# Nanobody variants against a putative Yersinia phage tail fiber assembly protein

The target is a putative phage tail fiber assembly protein from Yersinia.

Target sequence, possibly a single domain: MSHATDMIGALSDEIEGLEDKDDNIPEKLRTDLKAWKQYRVAVKNIDVSLAPNIEWPVSPEAALTEA

Starting nanobody, numbered sequentially along the chain: EVQLVESGGGLVQPGGSLRLSCAASGRTISTLVMAWYRQAPGKGRELVAGILPFDVLVYADSVKGRFTISRDNAKNTLYLQMNSLRPEDTAVYYCAALNYDYFRGRILDEENFDYWGQGTLVTVSS

Predicted structure:
Amino acid sequence: MSHATDMIGALSDEIEGLEDKDDNIPEKLRTDLKAWKQYRVAVKNIDVSLAPNIEWPVSPEAALTEA
Amino acid sequence: EVQLVESGGGLVQPGGSLRLSCAASGRTISTLVMAWYRQAPGKGRELVAGILPFDVLVYADSVKGRFTISRDNAKNTLYLQMNSLRPEDTAVYYCAALNYDYFRGRILDEENFDYWGQGTLVTVSS
Repeated sequence: MSHATDMIGALSDEIEGLEDKDDNIPEKLRTDLKAWKQYRVAVKNIDVSLAPNIEWPVSPEAALTEA
Repeated sequence: EVQLVESGGGLVQPGGSLRLSCAASGRTISTLVMAWYRQAPGKGRELVAGILPFDVLVYADSVKGRFTISRDNAKNTLYLQMNSLRPEDTAVYYCAALNYDYFRGRILDEENFDYWGQGTLVTVSS
């Protein structure tokens, strides 16, 4: 199971837990989940027939390294 | 630090099969891009197969349909099942790993892999 799948699962579970308690969901949790899901889509859309010439999508974690 | 140790190489006749193993330590391989590369005598190192995030599998055209890459996360081990072997498959096979958490660029260029095993020799000969 990939790191991004673990992140999506963990964020989804946290949001679900807050909803079950009728608590406010921090916007950062929603934004982070959306970013990881978009990354998953980008990776799944990679054309593997281009290997080894595969440009990798920027992950939410990698995106944080830009100033 | 990641350490990679390949095993399972040997001499095999054309049409035969071998299974290569790559035992990893230092990190869980599920958090890494893992790949097999090979280098024939006097030639450059080339990609054979890779496992990318979300279990996206890639194969070189020359091995597609004959080789299968897989991993066992419980044993922290990467495998390469090689079937229908041909003399042109003769090479030293290397296991390689890349931490992709902050990666940008071409993920399967060999110069981007941080960790390499020592290699295991596969000879396909009559």

All structures here are predicted, and the binding outcomes are computed from them rather than measured.

## Trial 1: R104A

In the starting binder, the CDR3 mutation R104A is predicted to leave binding about the same. Neither version adopts a reliable position on the target, so the comparison says little about what the arginine can contribute. The starting design is retained.

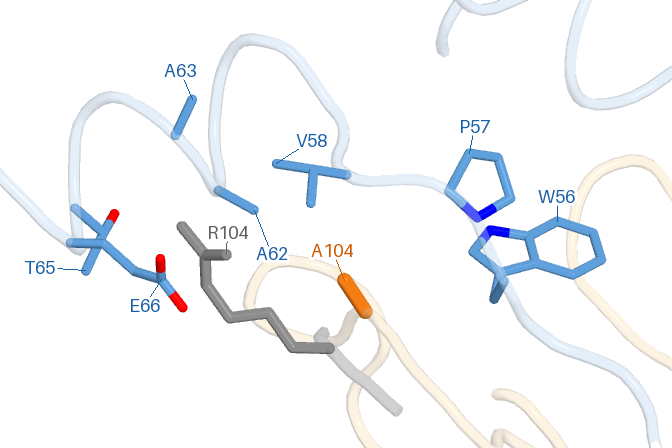
R104A, with the old side chain in gray, the new one in orange, and target residues including W56, A62 and T65 in blue. Each close-up shows one of several predicted models, with close polar atoms joined by dashes; the text counts only contacts that most of the models share.

## Trial 2: P53L

When introduced into the starting binder, P53L in CDR2 improves predicted binding. The nanobody now takes a defined position, with L53 resting against target Y39 and W56. Leucine reaches farther than proline and probably gives these aromatic rings more nonpolar surface to meet. This variant becomes the best design so far.

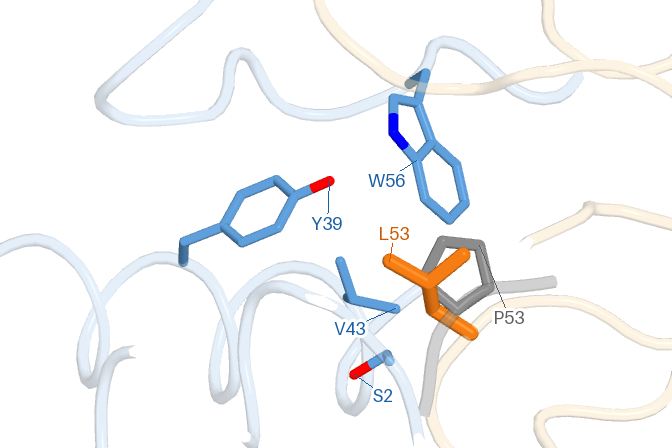
P53L with target S2, Y39, V43 and W56.

## Trial 3: L108F

If L108F is made in CDR3, binding is expected to be comparable to that of the best design so far. Binder L108 lies against target P52, and phenylalanine keeps this contact while also reaching target I54. The site appears to have room for a larger hydrophobic group without rewarding it. Leucine stays.

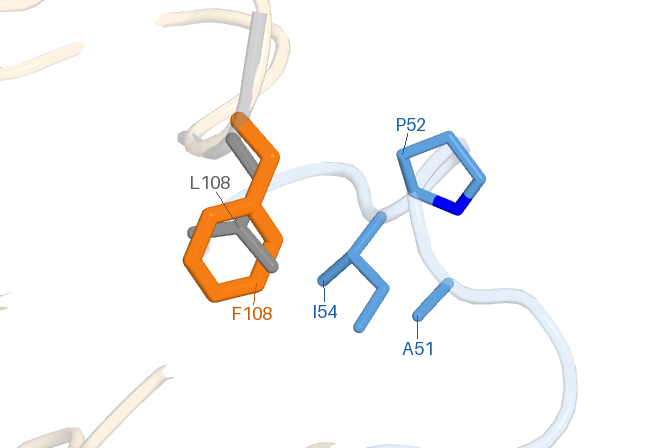
L108F with target A51, P52 and I54.

## Trial 4: L108I

In this binder, L108I sharply reduces predicted binding. Where leucine meets target P52, the isoleucine variant has no dependable placement at all. The two residues are the same size, so shape is the likely cause: isoleucine branches next to the backbone, which may not suit this part of CDR3. The mutation is dropped.

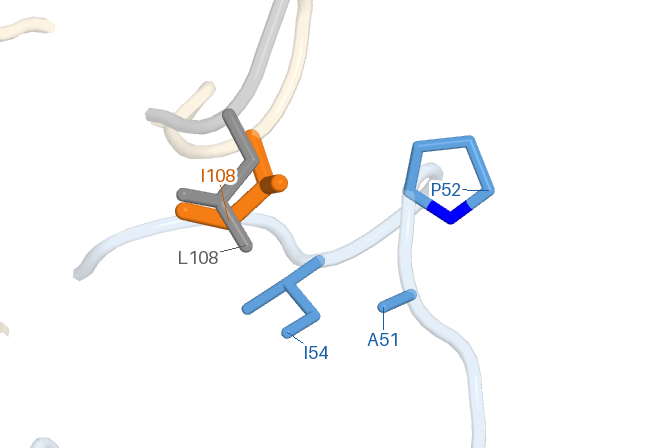
L108I beside target A51, P52 and I54.

## Trial 5: L57F

When introduced into CDR2, L57F has no appreciable effect on modelled binding. Both side chains only graze target V48, suggesting that the position is too peripheral for an aromatic ring to add useful packing. The binder keeps L57.

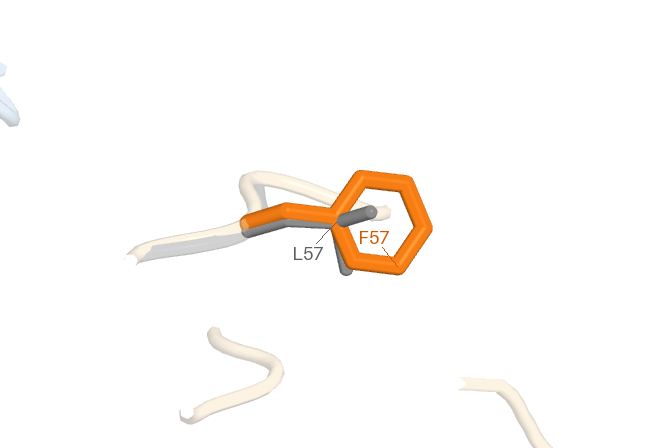
L57F, with no target residue near enough to be drawn.

## Trial 6: T31E

If T31E is made in CDR1, binding is predicted to be better. Binder T31 has no consistent contact with the target, whereas E31 brushes target M1. The carboxylate might benefit from lying near the target's positively charged amino terminus, but so slight a contact does not establish the cause. T31E is carried forward with P53L.

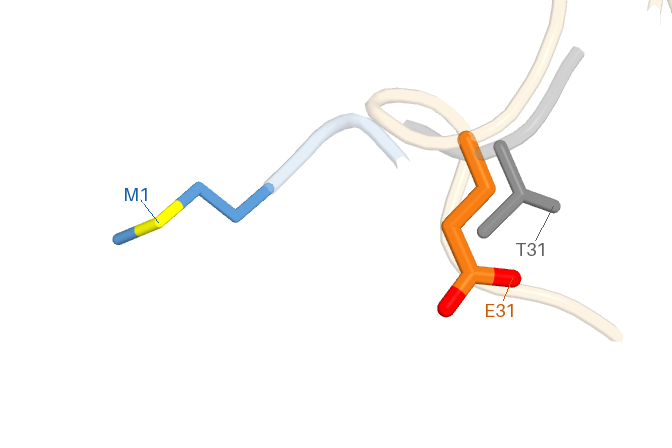
T31E with target M1.

## Trial 7: L57P

In this binder, L57P is predicted to reduce binding severely. Leucine makes only marginal contact with target V48, yet the proline variant loses its defined binding position. Since phenylalanine is tolerated here, the likelier problem is the backbone, where proline removes the amide hydrogen and may distort CDR2. The mutation is not kept.

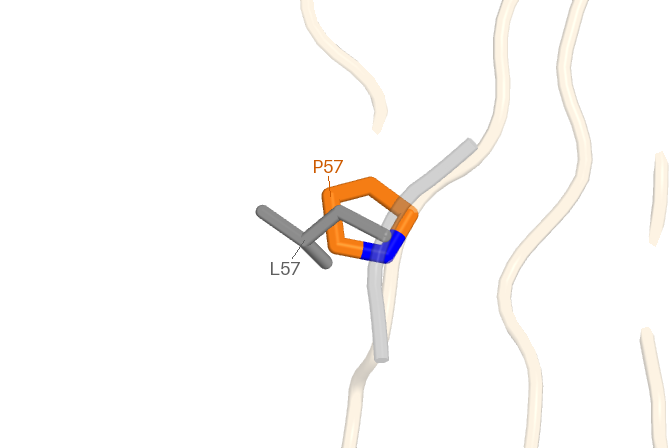
L57P, with no target residue within drawing range.

## Trial 8: R106G

When introduced into CDR3, R106G greatly impairs predicted binding. Binder R106 lies against target N53 and hydrogen-bonds to it, while the glycine variant cannot be placed reliably. Loss of the long, charged side chain, added loop flexibility, or both could be responsible. Arginine is retained.

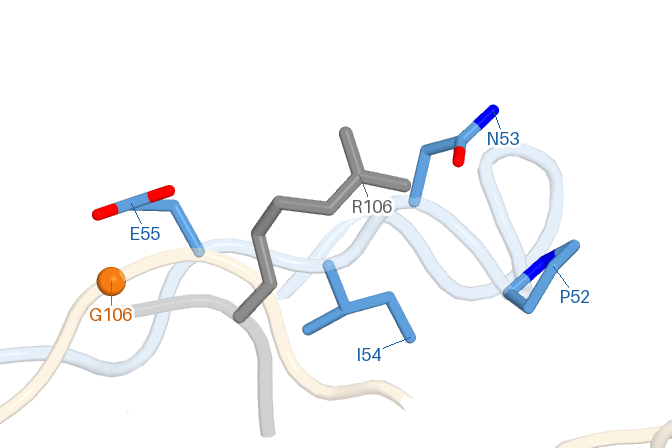
R106G laid onto the earlier design's pose, with target P52, N53, I54 and E55.

## Trial 9: R104P

If R104P is made, binding is expected to be much poorer. In the best design so far, R104 hydrogen-bonds to the backbone of target A62 and T65 and rests against target A67. The proline variant yields no well-defined complex. Proline cannot donate these bonds and may also bend CDR3 unfavorably, and it is not adopted.

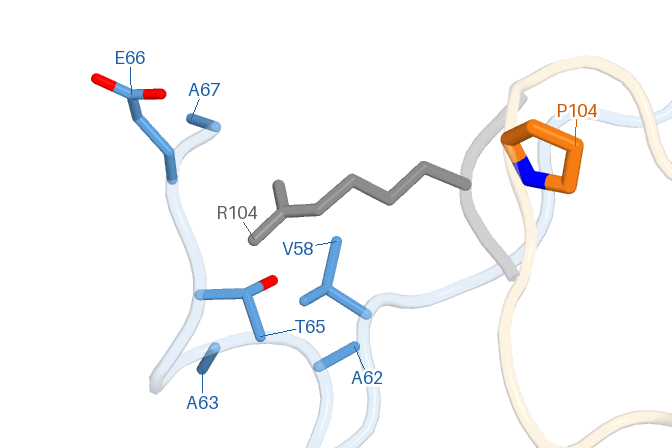
R104P laid onto the earlier design's pose, with target residues including A62, T65 and A67.

## Trial 10: Y59F

In this binder, Y59F in CDR2 leaves predicted binding essentially unchanged. Either ring makes only glancing contact with target A51, so the hydroxyl appears dispensable. Elsewhere, binder L108 gains contact with target I54, without evident benefit. Y59 stays.

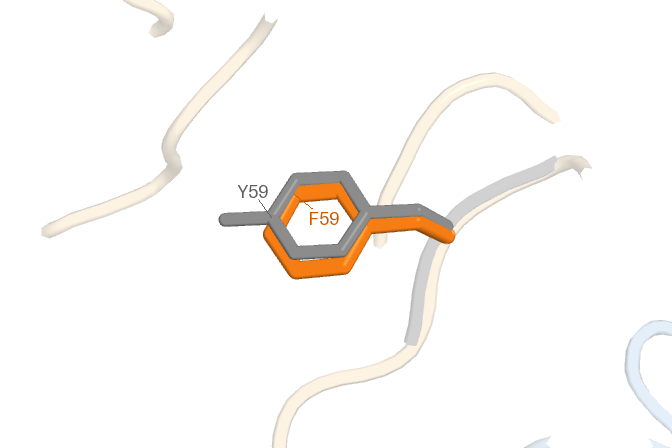
Y59F, with no target residue close enough to appear.

## Trial 11: R104Y

When introduced into this binder, R104Y strongly impairs modelled binding. The arginine's bonds to the backbone of target A62 and T65 give way to an uncertain binding position. With both tyrosine and proline unfavorable, the site seems to need arginine's reach and hydrogen-bond donors. The neutral result for R104A comes from a design that had no settled interface to lose. R104 is retained.

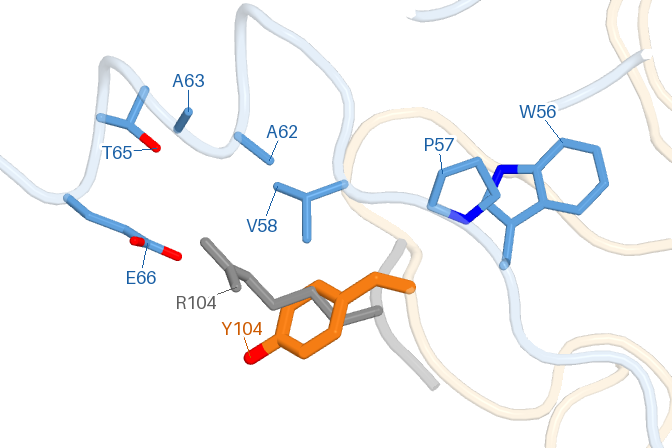
R104Y with target residues including V58, A62, T65 and E66.

## Trial 12: L53P

If L53P is made, restoring the starting residue, binding is predicted to be poorer. Binder P53 still meets target W56 but lacks leucine's contact with target Y39. This supports the inference that leucine helps by spanning both aromatic residues, and it remains in the design.

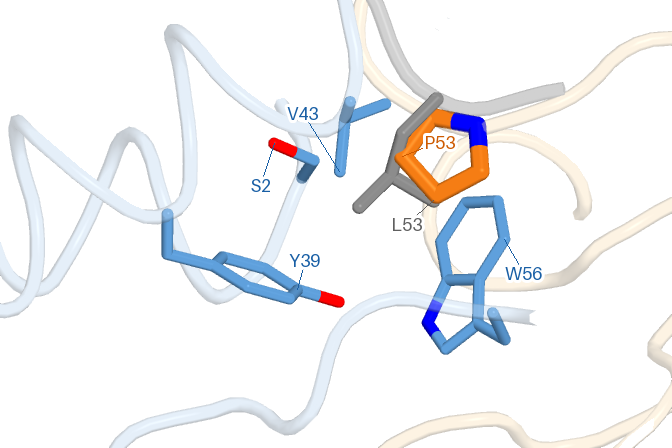
L53P beside target S2, Y39, V43 and W56.

## Trial 13: Y102R

In this binder, Y102R in CDR3 reduces predicted binding. The tyrosine lies against target E61 and T65, whereas the arginine variant has no reliable placement. A positive charge might seem suited to target E61, but the result suggests that the ring's broad packing surface matters more. The mutation is discarded.

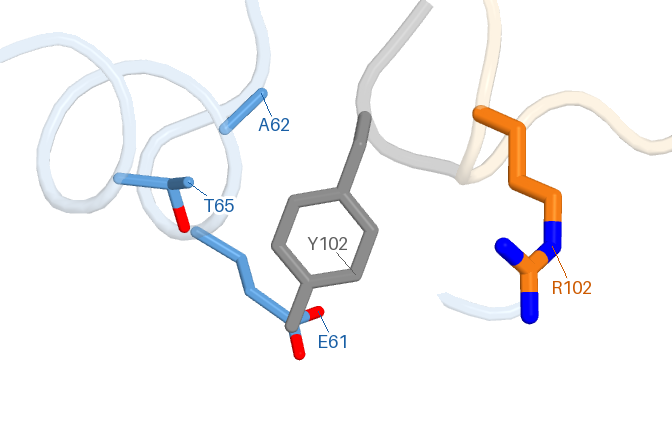
Y102R with target E61, A62 and T65.

## Trial 14: Y100P

When introduced into CDR3, Y100P greatly improves predicted binding. Binder Y100 only skims target S2, H3, Y39 and W56. P100 instead sits against target W56, and neighboring binder D101 gains contact with target H3. The compact ring probably fits the tryptophan better, and its restricted backbone may hold the loop in a suitable shape. Y100P joins P53L and T31E in the best design so far.

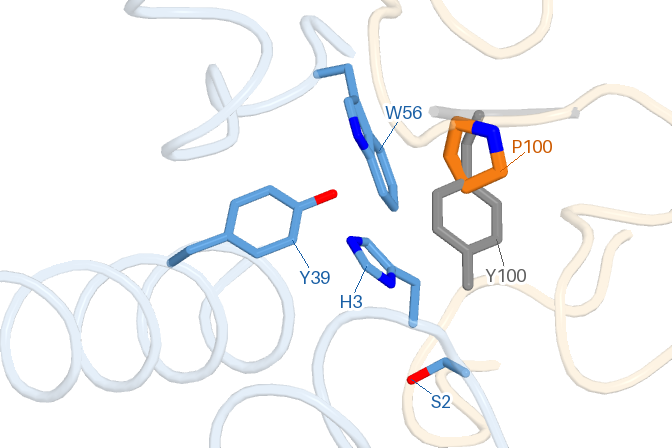
Y100P with target S2, H3, Y39 and W56.

## Trial 15: L52I

If L52I is made in CDR2, binding is expected to be poorer. Both residues contact target W56, but binder V56 loses its packing against target V43. Branching closer to the backbone may shift the loop enough to disturb this nearby contact. L52 is kept.

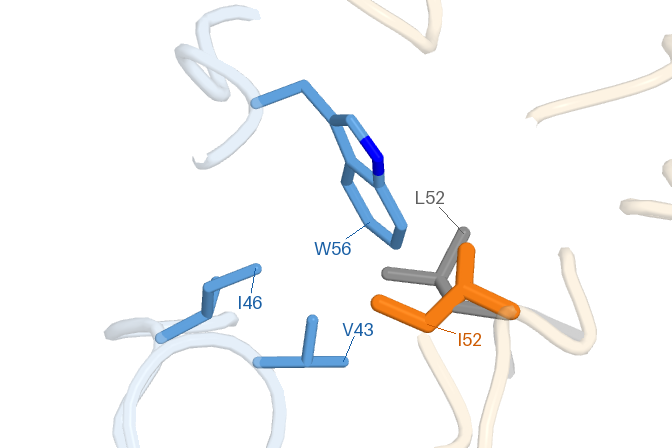
L52I with target V43, I46 and W56.

## Trial 16: R106K

In this binder, R106K makes little difference to predicted binding. Lysine gives up arginine's hydrogen bond to target N53 and only lightly contacts target N53, I54 and E55. That bond therefore seems dispensable, and the large cost of R106G more plausibly reflects lost charge, side-chain length or backbone restraint. The design keeps R106.

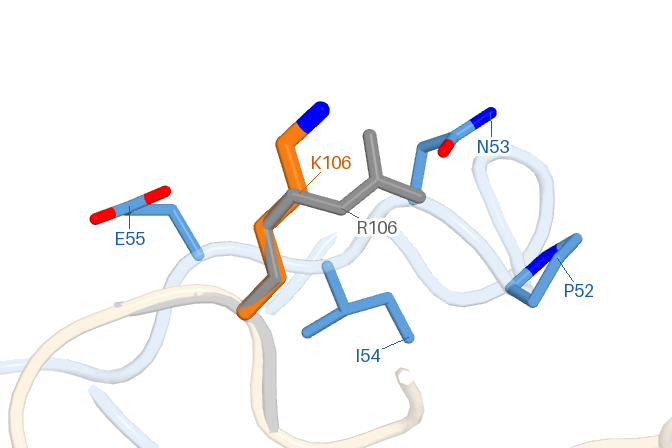
R106K with target P52, N53, I54 and E55.

## Trial 17: D55G

When introduced into CDR2, D55G severely impairs predicted binding. Binder D55 has no persistent target contact, yet the glycine variant finds no dependable position, so direct contacts do not explain the loss. Aspartate may support the turn that presents binder L53, F54 and V56 to the target. It is retained.

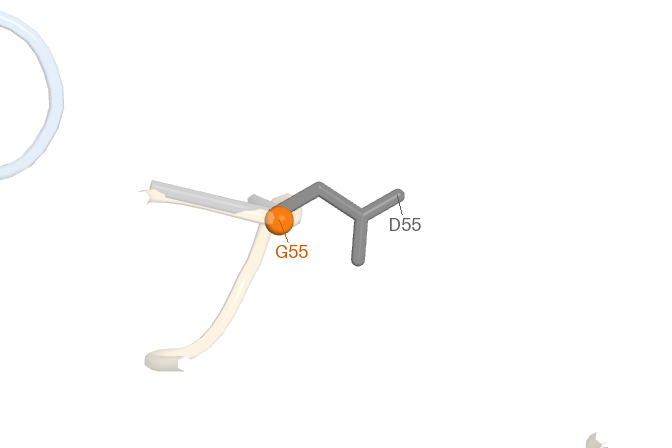
D55G laid onto the earlier design's pose, with no target residue near enough to be drawn.

## Trial 18: F54Y

If F54Y is made in CDR2, binding is predicted to be much poorer. Binder F54 nestles among target A4, R40, V43 and K44. Tyrosine adds a hydrogen bond to target T5 and keeps these contacts except the one with A4.

The change also spreads across the interface. Binder V33 gains contact with target W56, and binder L52 with target I46, but binder L53, V56 and L108 lose their packing against target Y39, V43 and P52, respectively. Accommodating the hydroxyl appears to shift the binder at a cost that the new bond does not repay. F54 stays.

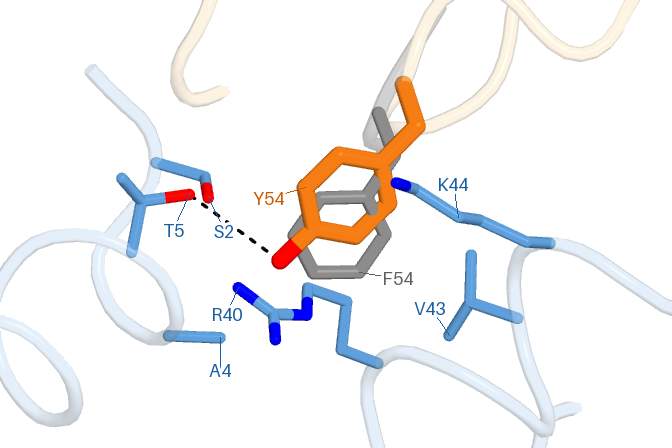
F54Y with target residues including A4, T5, R40, V43 and K44.

## Trial 19: G105M

In this binder, G105M in CDR3 sharply reduces predicted binding. The backbone hydrogen bond to target W56 survives. Binder S30 also gains a backbone bond to target S2, while binder F103 and L108 reach target V58 and I54, respectively.

However, binder P100 loses its packing against target W56, binder D101 its backbone hydrogen bond to target S59, and binder Y102 its contact with target E61. Making room for methionine probably displaces this preceding stretch of CDR3. Glycine is retained.

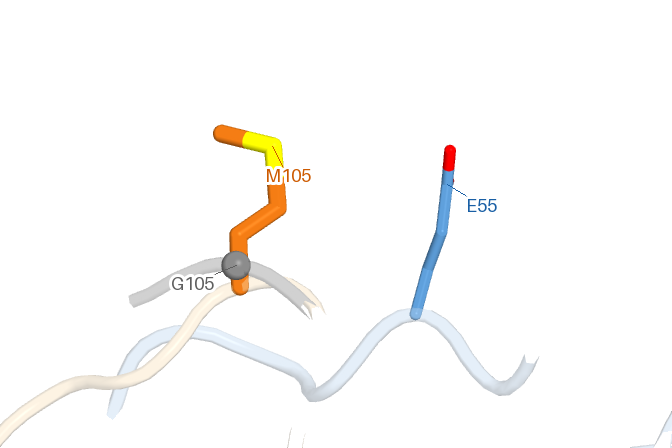
G105M with target E55.

## The design carrying T31E, P53L and Y100P

The best design overall combines T31E, P53L and Y100P. It is predicted to bind far better than the starting nanobody, and its interface is modelled with confidence.

Final sequence: EVQLVESGGGLVQPGGSLRLSCAASGRTISELVMAWYRQAPGKGRELVAGILLFDVLVYADSVKGRFTISRDNAKNTLYLQMNSLRPEDTAVYYCAALNPDYFRGRILDEENFDYWGQGTLVTVSS

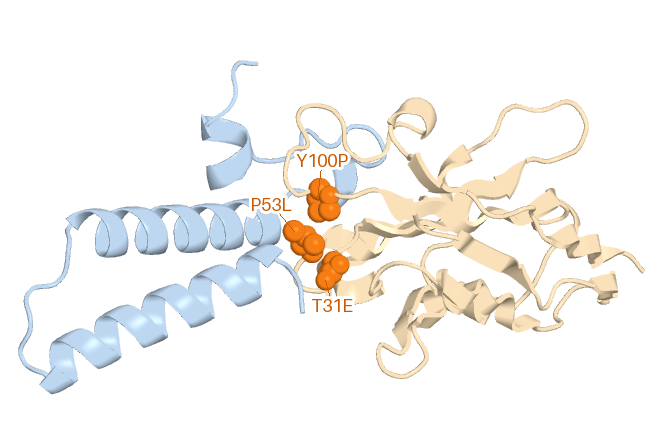
The whole final complex, with the target in pale blue, the binder in pale orange, and the side chains changed by T31E, P53L and Y100P as orange spheres.

## What this target wants from a binder

The predictions favor a hydrophobic cluster around target W56, formed by binder L52, L53, P100, F103 and I107. Proline at binder position 100 gives the largest predicted gain, and leucine at 53 extends the cluster to target Y39. Beside it, binder F54 and V56 cover the helical surface around target V43, with phenylalanine strongly preferred to tyrosine at 54.

Along CDR3, the models pair the backbones of binder G105 and I107 with those of target W56 and I54. They favor glycine at binder position 105, tyrosine at 102 against target E61 and T65, and arginine at 104 to reach the backbone of target A62 and T65. Binder position 106 accepts arginine or lysine, and 108 accepts leucine or phenylalanine against target P52. At the binder's margins, glutamate is preferred to threonine at 31, near target M1, while phenylalanine at 57 or 59 changes little.

The predictions disfavor isoleucine at binder positions 52 and 108, proline at 53, 57 and 104, glycine at 55 and 106, arginine at 102, tyrosine at 54 and 104, and methionine at 105. Overall, they favor preserving the packing around target W56 and V43, and the loop shapes that appear to support it, over adding contacts at its expense.